# Shaping a nanobody against a Penicillium DUF427 protein

The target, a DUF427 domain-containing protein from Penicillium: MPRALAKIGNRIIAETATWKIVEHNVYFPRSAIIDDSILQGSDQSTFCSWKGYASYWHLKVDGRTLENAAWYYRDPYDAAADIKDHVAFYKDSVQIIQES

The starting nanobody: QVQLVESGGGLVQAGGSLRLSCAVSGRTSSINSVGWFRQAPGKEREFVATILLADGFTLYADSVKGRFTISRDTAKNMVFLQMNSLKIEDTALYYCAVRVNAKNTISRLPPAYDYWGQGTQVTVSS

Predicted starting complex, target first:
């Protein structure tokens, strides 16, 4: 059964049977976030010439805050429309597991 | 006021190991996290590893996972970076950095860190 998982320590924070891969990053549907209370808005923003402006989340998990550990595109350009509001995670902060 | 002294750098053959130390002194009760960063000539300073002092939670750059280990000795106010299976691309000036006055918050980004050491050179030869 295909699944993508995101973990911090032993905690699974996202899980989905359907995901996108763009530039080697797994993009989780926004609904795949198991507990929305972990997401804290960040002032960080970056620009990609074909995807648009990325917004960022801090992740609050198990009494810790991982700053700017996730990103998403609120209003992507047309070429990246299929990842609108999908959440991707930095692998140095979040373990990404793909199961088949 | 926090002072940092790095040590343990040097020349090593590819595949070898080094252990870096960061001695932390001054107002150590305010320290939230200690990180290791590195800078190769002509490149931006990049994240290597960081540790939360309260509970030992760690983050590693993807490029060093499985090869580098950050650890702490809270009684001695020391933080270490054990570097195994060194590669030529690990050659850089390695910095210890401290973040103070944060509440259980960890970051991979250099601007989050308040105090920086002078750096210790690691050179990996083929």
């Amino acid at each position: 059964m295909p699944r993508a998982l995101a973990k911090i320590g032993n905690r699974i924070i996202a899980e989905t049977a359907t995901w996108k891969i763009v530039e080697h990053n797994v993009y989780f549907p926004r609904s795949a976030i198991i507990d929305d209370s972990i997401l804290q808005g960040s002032d960080q923003s970056t620009f990609c010439s074909w995807k648009g402006y990325a917004s960022y989340w801090h992740l609050k998990v198990d009494g810790r805050t991982l700053e700017n550990a996730a990103w998403y595109y609120r209003d992507p350009y047309d070429a990246a429309a299929d990842i609108k509001d999908h959440v991707a995670f930095y692998k140095d902060s979040v373990q990404i597991i793909q199961e088949s | 006021q926090v002072q940092l002294v790095e040590s343990g750098g040097g020349l090593v053959q590819a595949g070898g190991s080094l252990r870096l130390s960061c001695a932390v002194s001054g107002r150590t009760s305010s320290i939230n996290s200690v990180g290791w960063f590195r800078q190769a000539p002509g490149k931006e300073r990049e994240f290597v590893a960081t540790i939360l002092l309260a509970d030992g939670f760690t983050l590693y750059a993807d490029s060093v996972k499985g090869r580098f280990t950050i650890s702490r000795d809270t009684a001695k106010n020391m933080v270490f970076l054990q570097m195994n299976s060194l590669k030529i691309e690990d050659t850089a000036l390695y910095y210890c950095a401290v973040r103070v006055n944060a509440k259980n918050t960890i970051s991979r980004l250099p601007p989050a860190y308040d105090y920086w050491g002078q750096g210790t050179q690691v050179t990996v030869s083929s």

The site centers on the target's R64–E67 strand edge and the nearby Y90–S93 loop. The binder's CDR3 pairs backbone to backbone with the strand, CDR2 meets target R64 and S93, and framework residues F47 and K65 touch the loop. Numbering runs sequentially along each chain, without an antibody scheme.

All structures and binding effects here are computational predictions, not measurements. Each design is compared with the working design, the best so far.

## I106→K

Can lysine replace this CDR3 isoleucine? The mutation brings a large predicted loss. I106 packs against target L66 and forms backbone hydrogen bonds with T65 and E67. K106 holds no steady contact, and the binder docks differently. A charged side chain probably suits the hydrophobic L66 poorly.

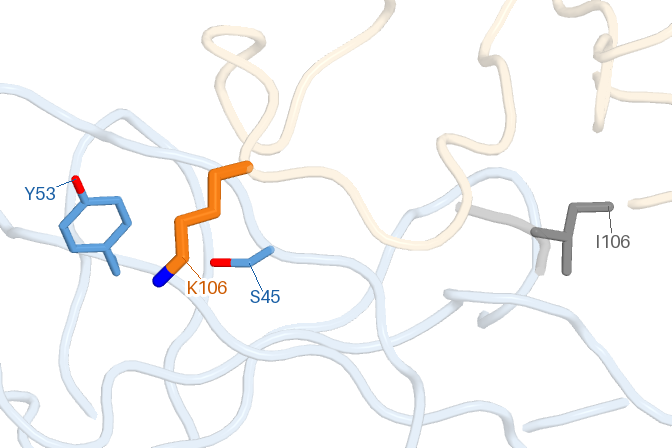
I106→K near target S45 and Y53, with the old side chain gray, the new one orange and target residues blue. The close-ups each come from a single predicted structure, whose polar contacts are dashed; only those that persist from model to model count as bonds in the text.

## L59→I

What happens when this CDR2 leucine becomes its isomer? The design ranks far lower. L59 rests against target S93, whereas with I59 the complex cannot be placed reliably. Both residues are hydrophobic, so branching closer to the backbone may be the problem.

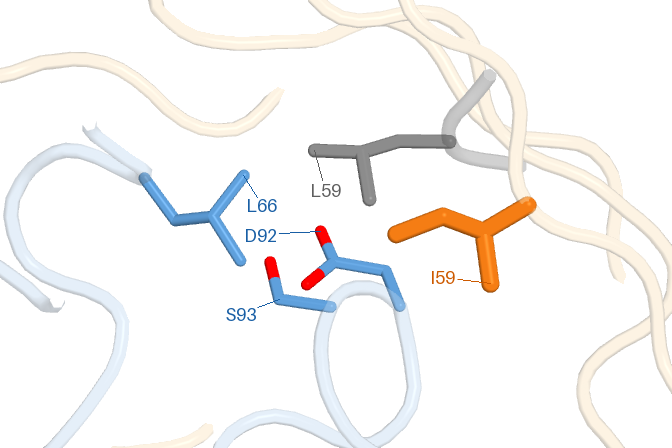
L59→I with target L66, D92 and S93.

## S107→D

How does an acid fare at CDR3 position 107? It is predicted to destabilize the complex sharply. S107 only grazes target E67, and the mutant finds no dependable binding mode. Repulsion between aspartate and that glutamate is a plausible cause.

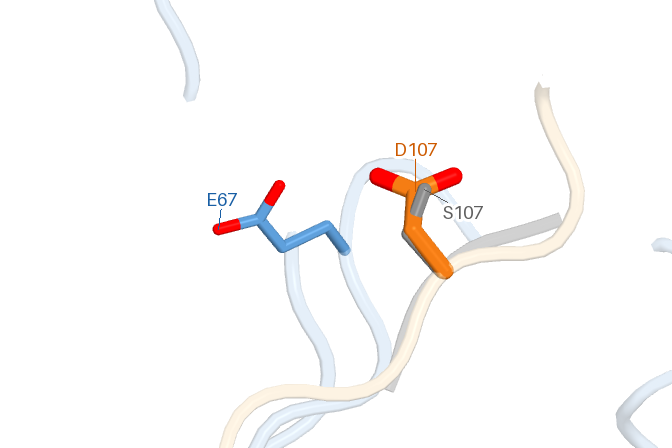
S107→D beside target E67.

## L59→G

What if position 59 has no side chain? A large predicted loss follows. Glycine removes the group that leans on target S93, and the docking becomes uncertain. Leucine's bulk seems to matter, although added backbone flexibility could contribute.

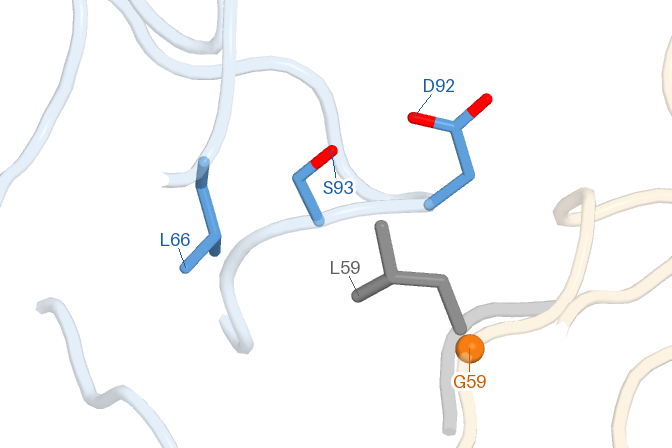
L59→G with target L66, D92 and S93.

## T105→S

Does the methyl group of this CDR3 threonine matter? Without it, the design ranks much lower. T105 packs against target T65 and E67. With serine the binder relocates, and S105 forms a backbone hydrogen bond with the target's F47. The branched side chain probably helps seat the loop on the strand.

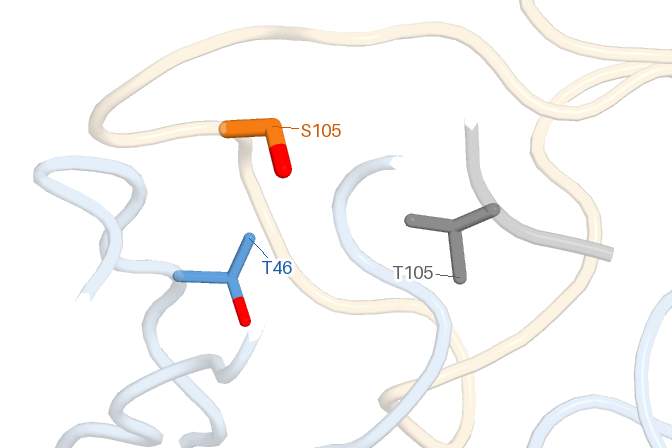
T105→S near target T46.

## R108→K

Can one basic residue stand in for another in CDR3? Lysine is predicted to destabilize the complex severely. R108 hydrogen-bonds to the backbone of target E67 and N68, lies against Y90 and forms a salt bridge with D92. K108 yields no credible docking, so positive charge alone appears insufficient.

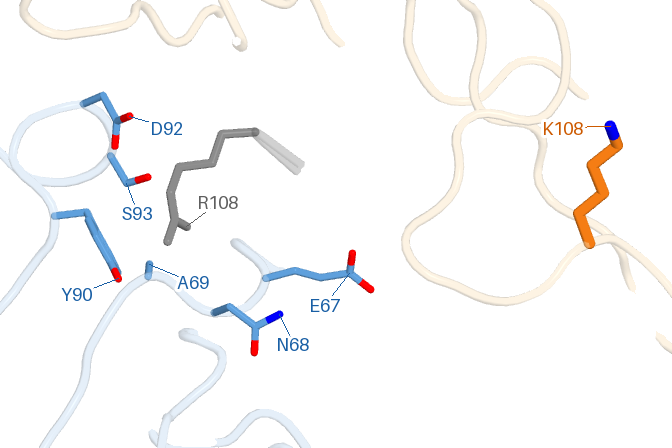
R108→K with target E67, N68, Y90 and D92.

## T58→A

What does trimming this CDR2 threonine do? It gives a predicted gain, and the mutant becomes the working design. Neither residue touches the target steadily, so contacts do not explain the result. An indirect effect on neighboring F57 and L59 is possible.

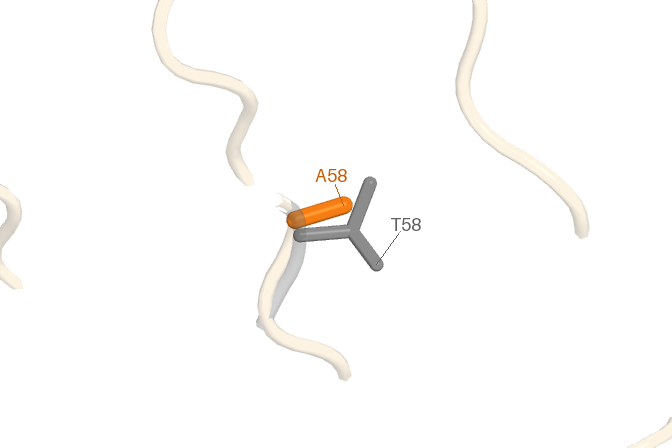
T58→A, with no target residue close enough to be drawn.

## T105→V and L109→A

How does CDR3 respond to valine at 105 and alanine at 109? The pair ranks higher and is carried forward. V105 preserves the packing on target T65 and E67, while A109 gives up a glancing contact with N68. Elsewhere, binder R108 gains a hydrogen bond to target S93, N104 loses one to G63, and binder D62 approaches the like-charged D92.

Valine shares the branched shape of threonine, which serine lacks, suggesting that shape matters more than the hydroxyl. Neither mutation can be credited alone.

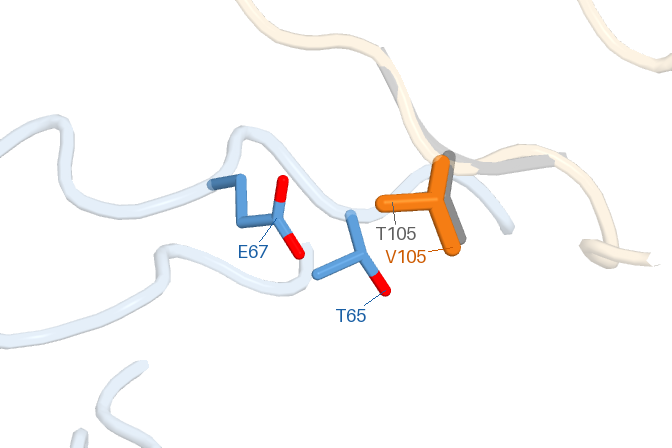
T105→V with target T65 and E67.

## R99→G and N104→Q

What comes of glycine at 99 and a longer amide at 104, both in CDR3? The result is a predicted loss. G99 cannot make arginine's salt bridge with target E67, though Q104 keeps the backbone hydrogen bond to T65. Binder V105 also stops packing on T65 and E67, and D62 moves away from target D92. The missing salt bridge is a likely cause, but the mutations are not tested separately.

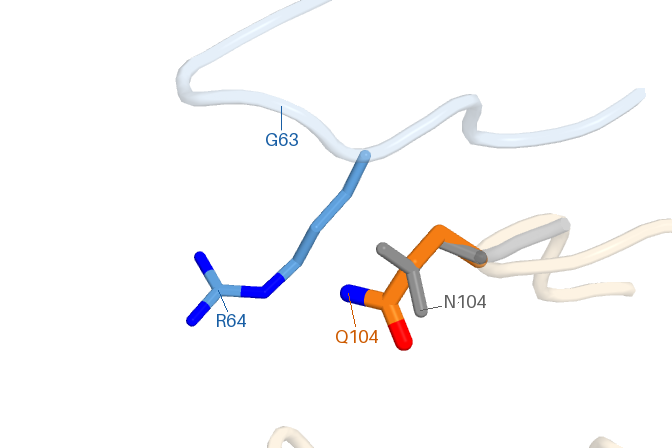
N104→Q near target G63 and R64.

## R108→I

How does a hydrophobic residue do at 108? Isoleucine is predicted to stabilize the complex and joins the working design. By now, R108 hydrogen-bonds to target S93 and the N68 backbone and packs on Y90 and D92. I108 keeps only the packing, and binder S107 loses its packing against E67.

Nonpolar contact with the tyrosine may matter more than charge. That would fit the lysine result, although lysine was tried in an earlier background.

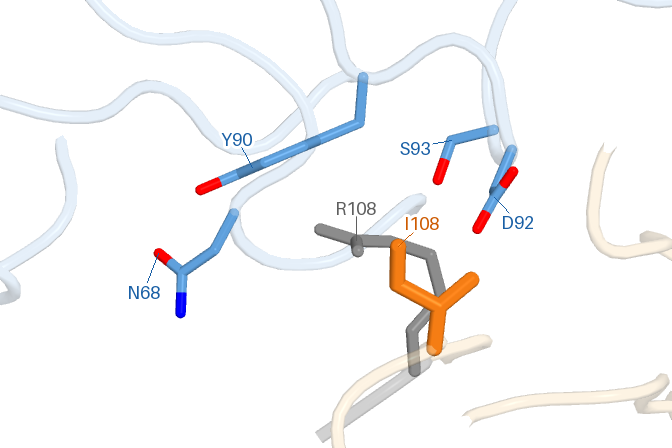
R108→I with target N68, Y90, D92 and S93.

## L59→N and A112→D

What do an amide in CDR2 and an acid in CDR3 do together? They rank far lower, with no reliable placement on the target. Asparagine replaces the leucine against target S93, and aspartate replaces an alanine that brushes E67. Poorer packing, charge repulsion or both could be responsible.

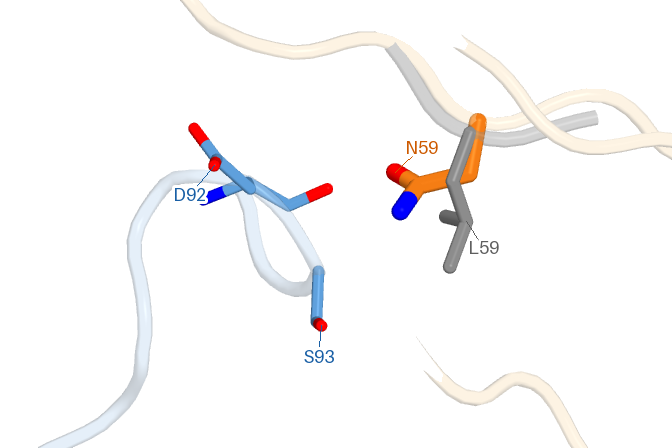
L59→N with target D92 and S93.

## L52→F, I106→V and I108→L

Are these hydrophobic residues interchangeable with similar ones? Together, the swaps produce a large predicted loss and leave the docking unresolved. In the working design, L52 packs on target R64, I106 on L66, and I108 on Y90 and D92. The replacements are respectively larger, smaller and differently branched, so fit may be at fault, but no single swap can be blamed.

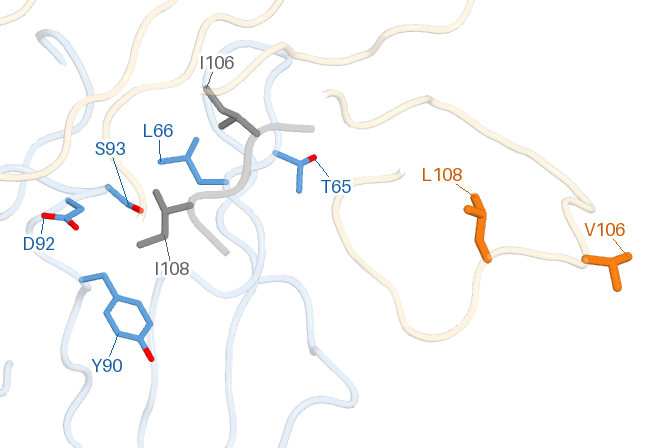
I108→L and I106→V with target T65, L66, Y90 and D92.

## L59→Q

Can glutamine fill leucine's place? It is predicted to destabilize the complex strongly. The packing on target S93 gives way to an uncertain docking, even though glutamine could in principle hydrogen-bond to serine. Alongside isoleucine and glycine, this suggests a need for both leucine's shape and its nonpolar surface.

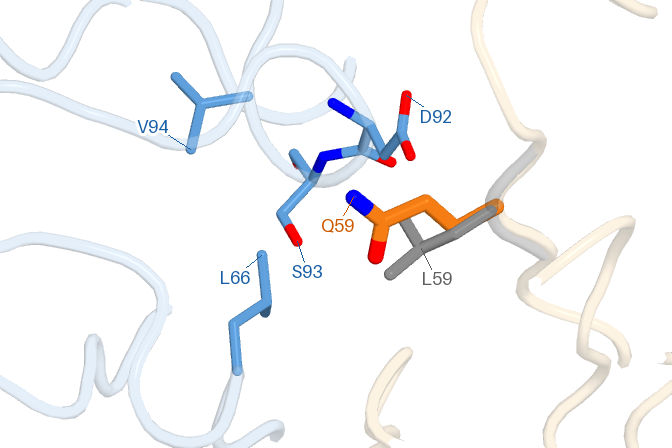
L59→Q with target L66, D92, S93 and V94.

## I31→T, V34→A and P111→K

What follows from smaller residues in CDR1 and a lysine in CDR3? The design ranks higher, and all three mutations are kept. Positions 31 and 34 make no steady target contact before or after. P111 makes none either, but K111 reaches target Q44 with a hydrogen bond. That bond may help, though effects on loop shape from any of the mutations cannot be excluded.

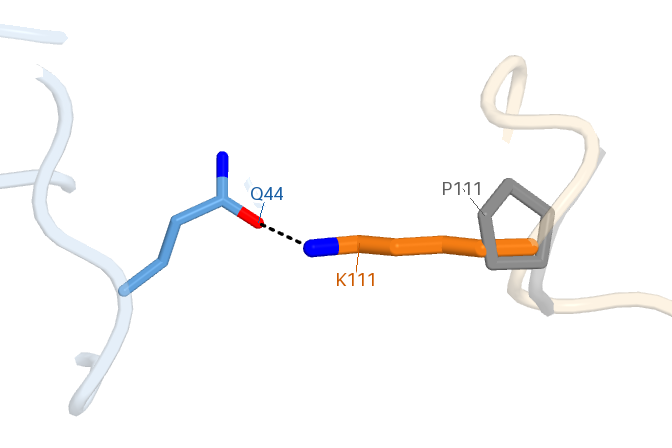
P111→K with target Q44.

## F57→V, R99→A and N104→L

How does the binder take these aliphatic replacements? They bring a large predicted loss, and no trustworthy complex emerges. Valine removes the aromatic ring lying on target R64, and alanine removes the charge paired with E67. Leucine replaces an asparagine whose backbone bonds to T65. Any could contribute, though both designs lacking R99 rank lower.

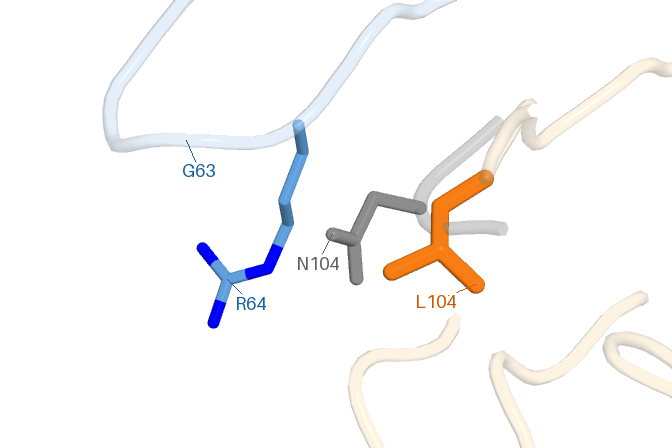
N104→L near target G63 and R64.

## L59→E and S107→A

What about glutamate at 59 with alanine at 107? This design ranks far lower and has no well-defined docking. L59 packs on target S93, while S107 only skims E67. Glutamate near the acidic D92 is the likelier cause, given the other results at 59, but alanine's role is not isolated.

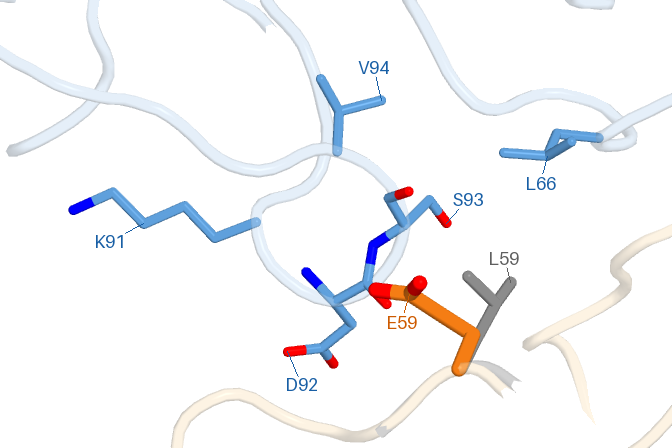
L59→E with target L66, K91, D92 and S93.

## The resulting design

The best design carries I31→T, V34→A, T58→A, T105→V, R108→I, L109→A and P111→K. It ranks far higher than the start, with a confidently predicted interface.

Its sequence: QVQLVESGGGLVQAGGSLRLSCAVSGRTSSTNSAGWFRQAPGKEREFVATILLADGFALYADSVKGRFTISRDTAKNMVFLQMNSLKIEDTALYYCAVRVNAKNVISIAPKAYDYWGQGTQVTVSS

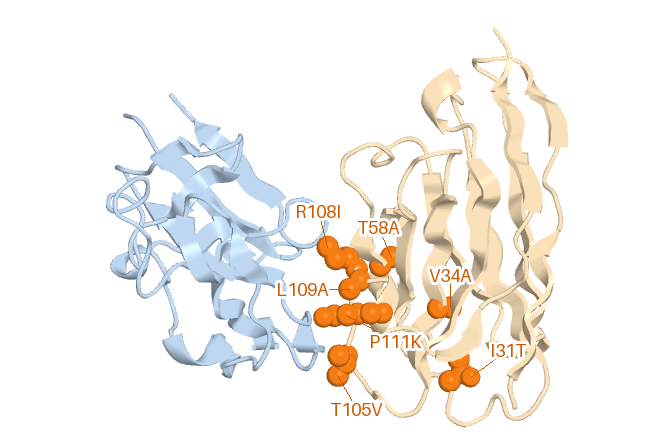
The whole final complex, with the target pale blue, the binder pale orange and the side chains that differ from the start as orange spheres.

## What this target wants from a binder

The predictions favor a CDR3 that pairs with the target's strand edge through the backbones of N104 and I106. Branched side chains suit this stretch: V105 against target E67, I106 against L66, and I108 against Y90 and D92.

Leucine is favored at binder position 59, against target S93, since every design replacing it ranks far lower. Target R64 is met by the hydrophobic L52, aromatic F57 and acidic D55, and target E67 by the basic R99. Binder K111 bonds to target Q44, while framework F47, D62 and K65 meet K91 and D92. The individual worth of these contacts beyond L59 is not established.

The predictions argue against lysine at 106 or 108, serine at 105 and aspartate at 107. More tentatively, they disfavor removing R99 or adding other acids near target E67 and D92. Even conservative swaps at the packing positions can bring a large predicted loss.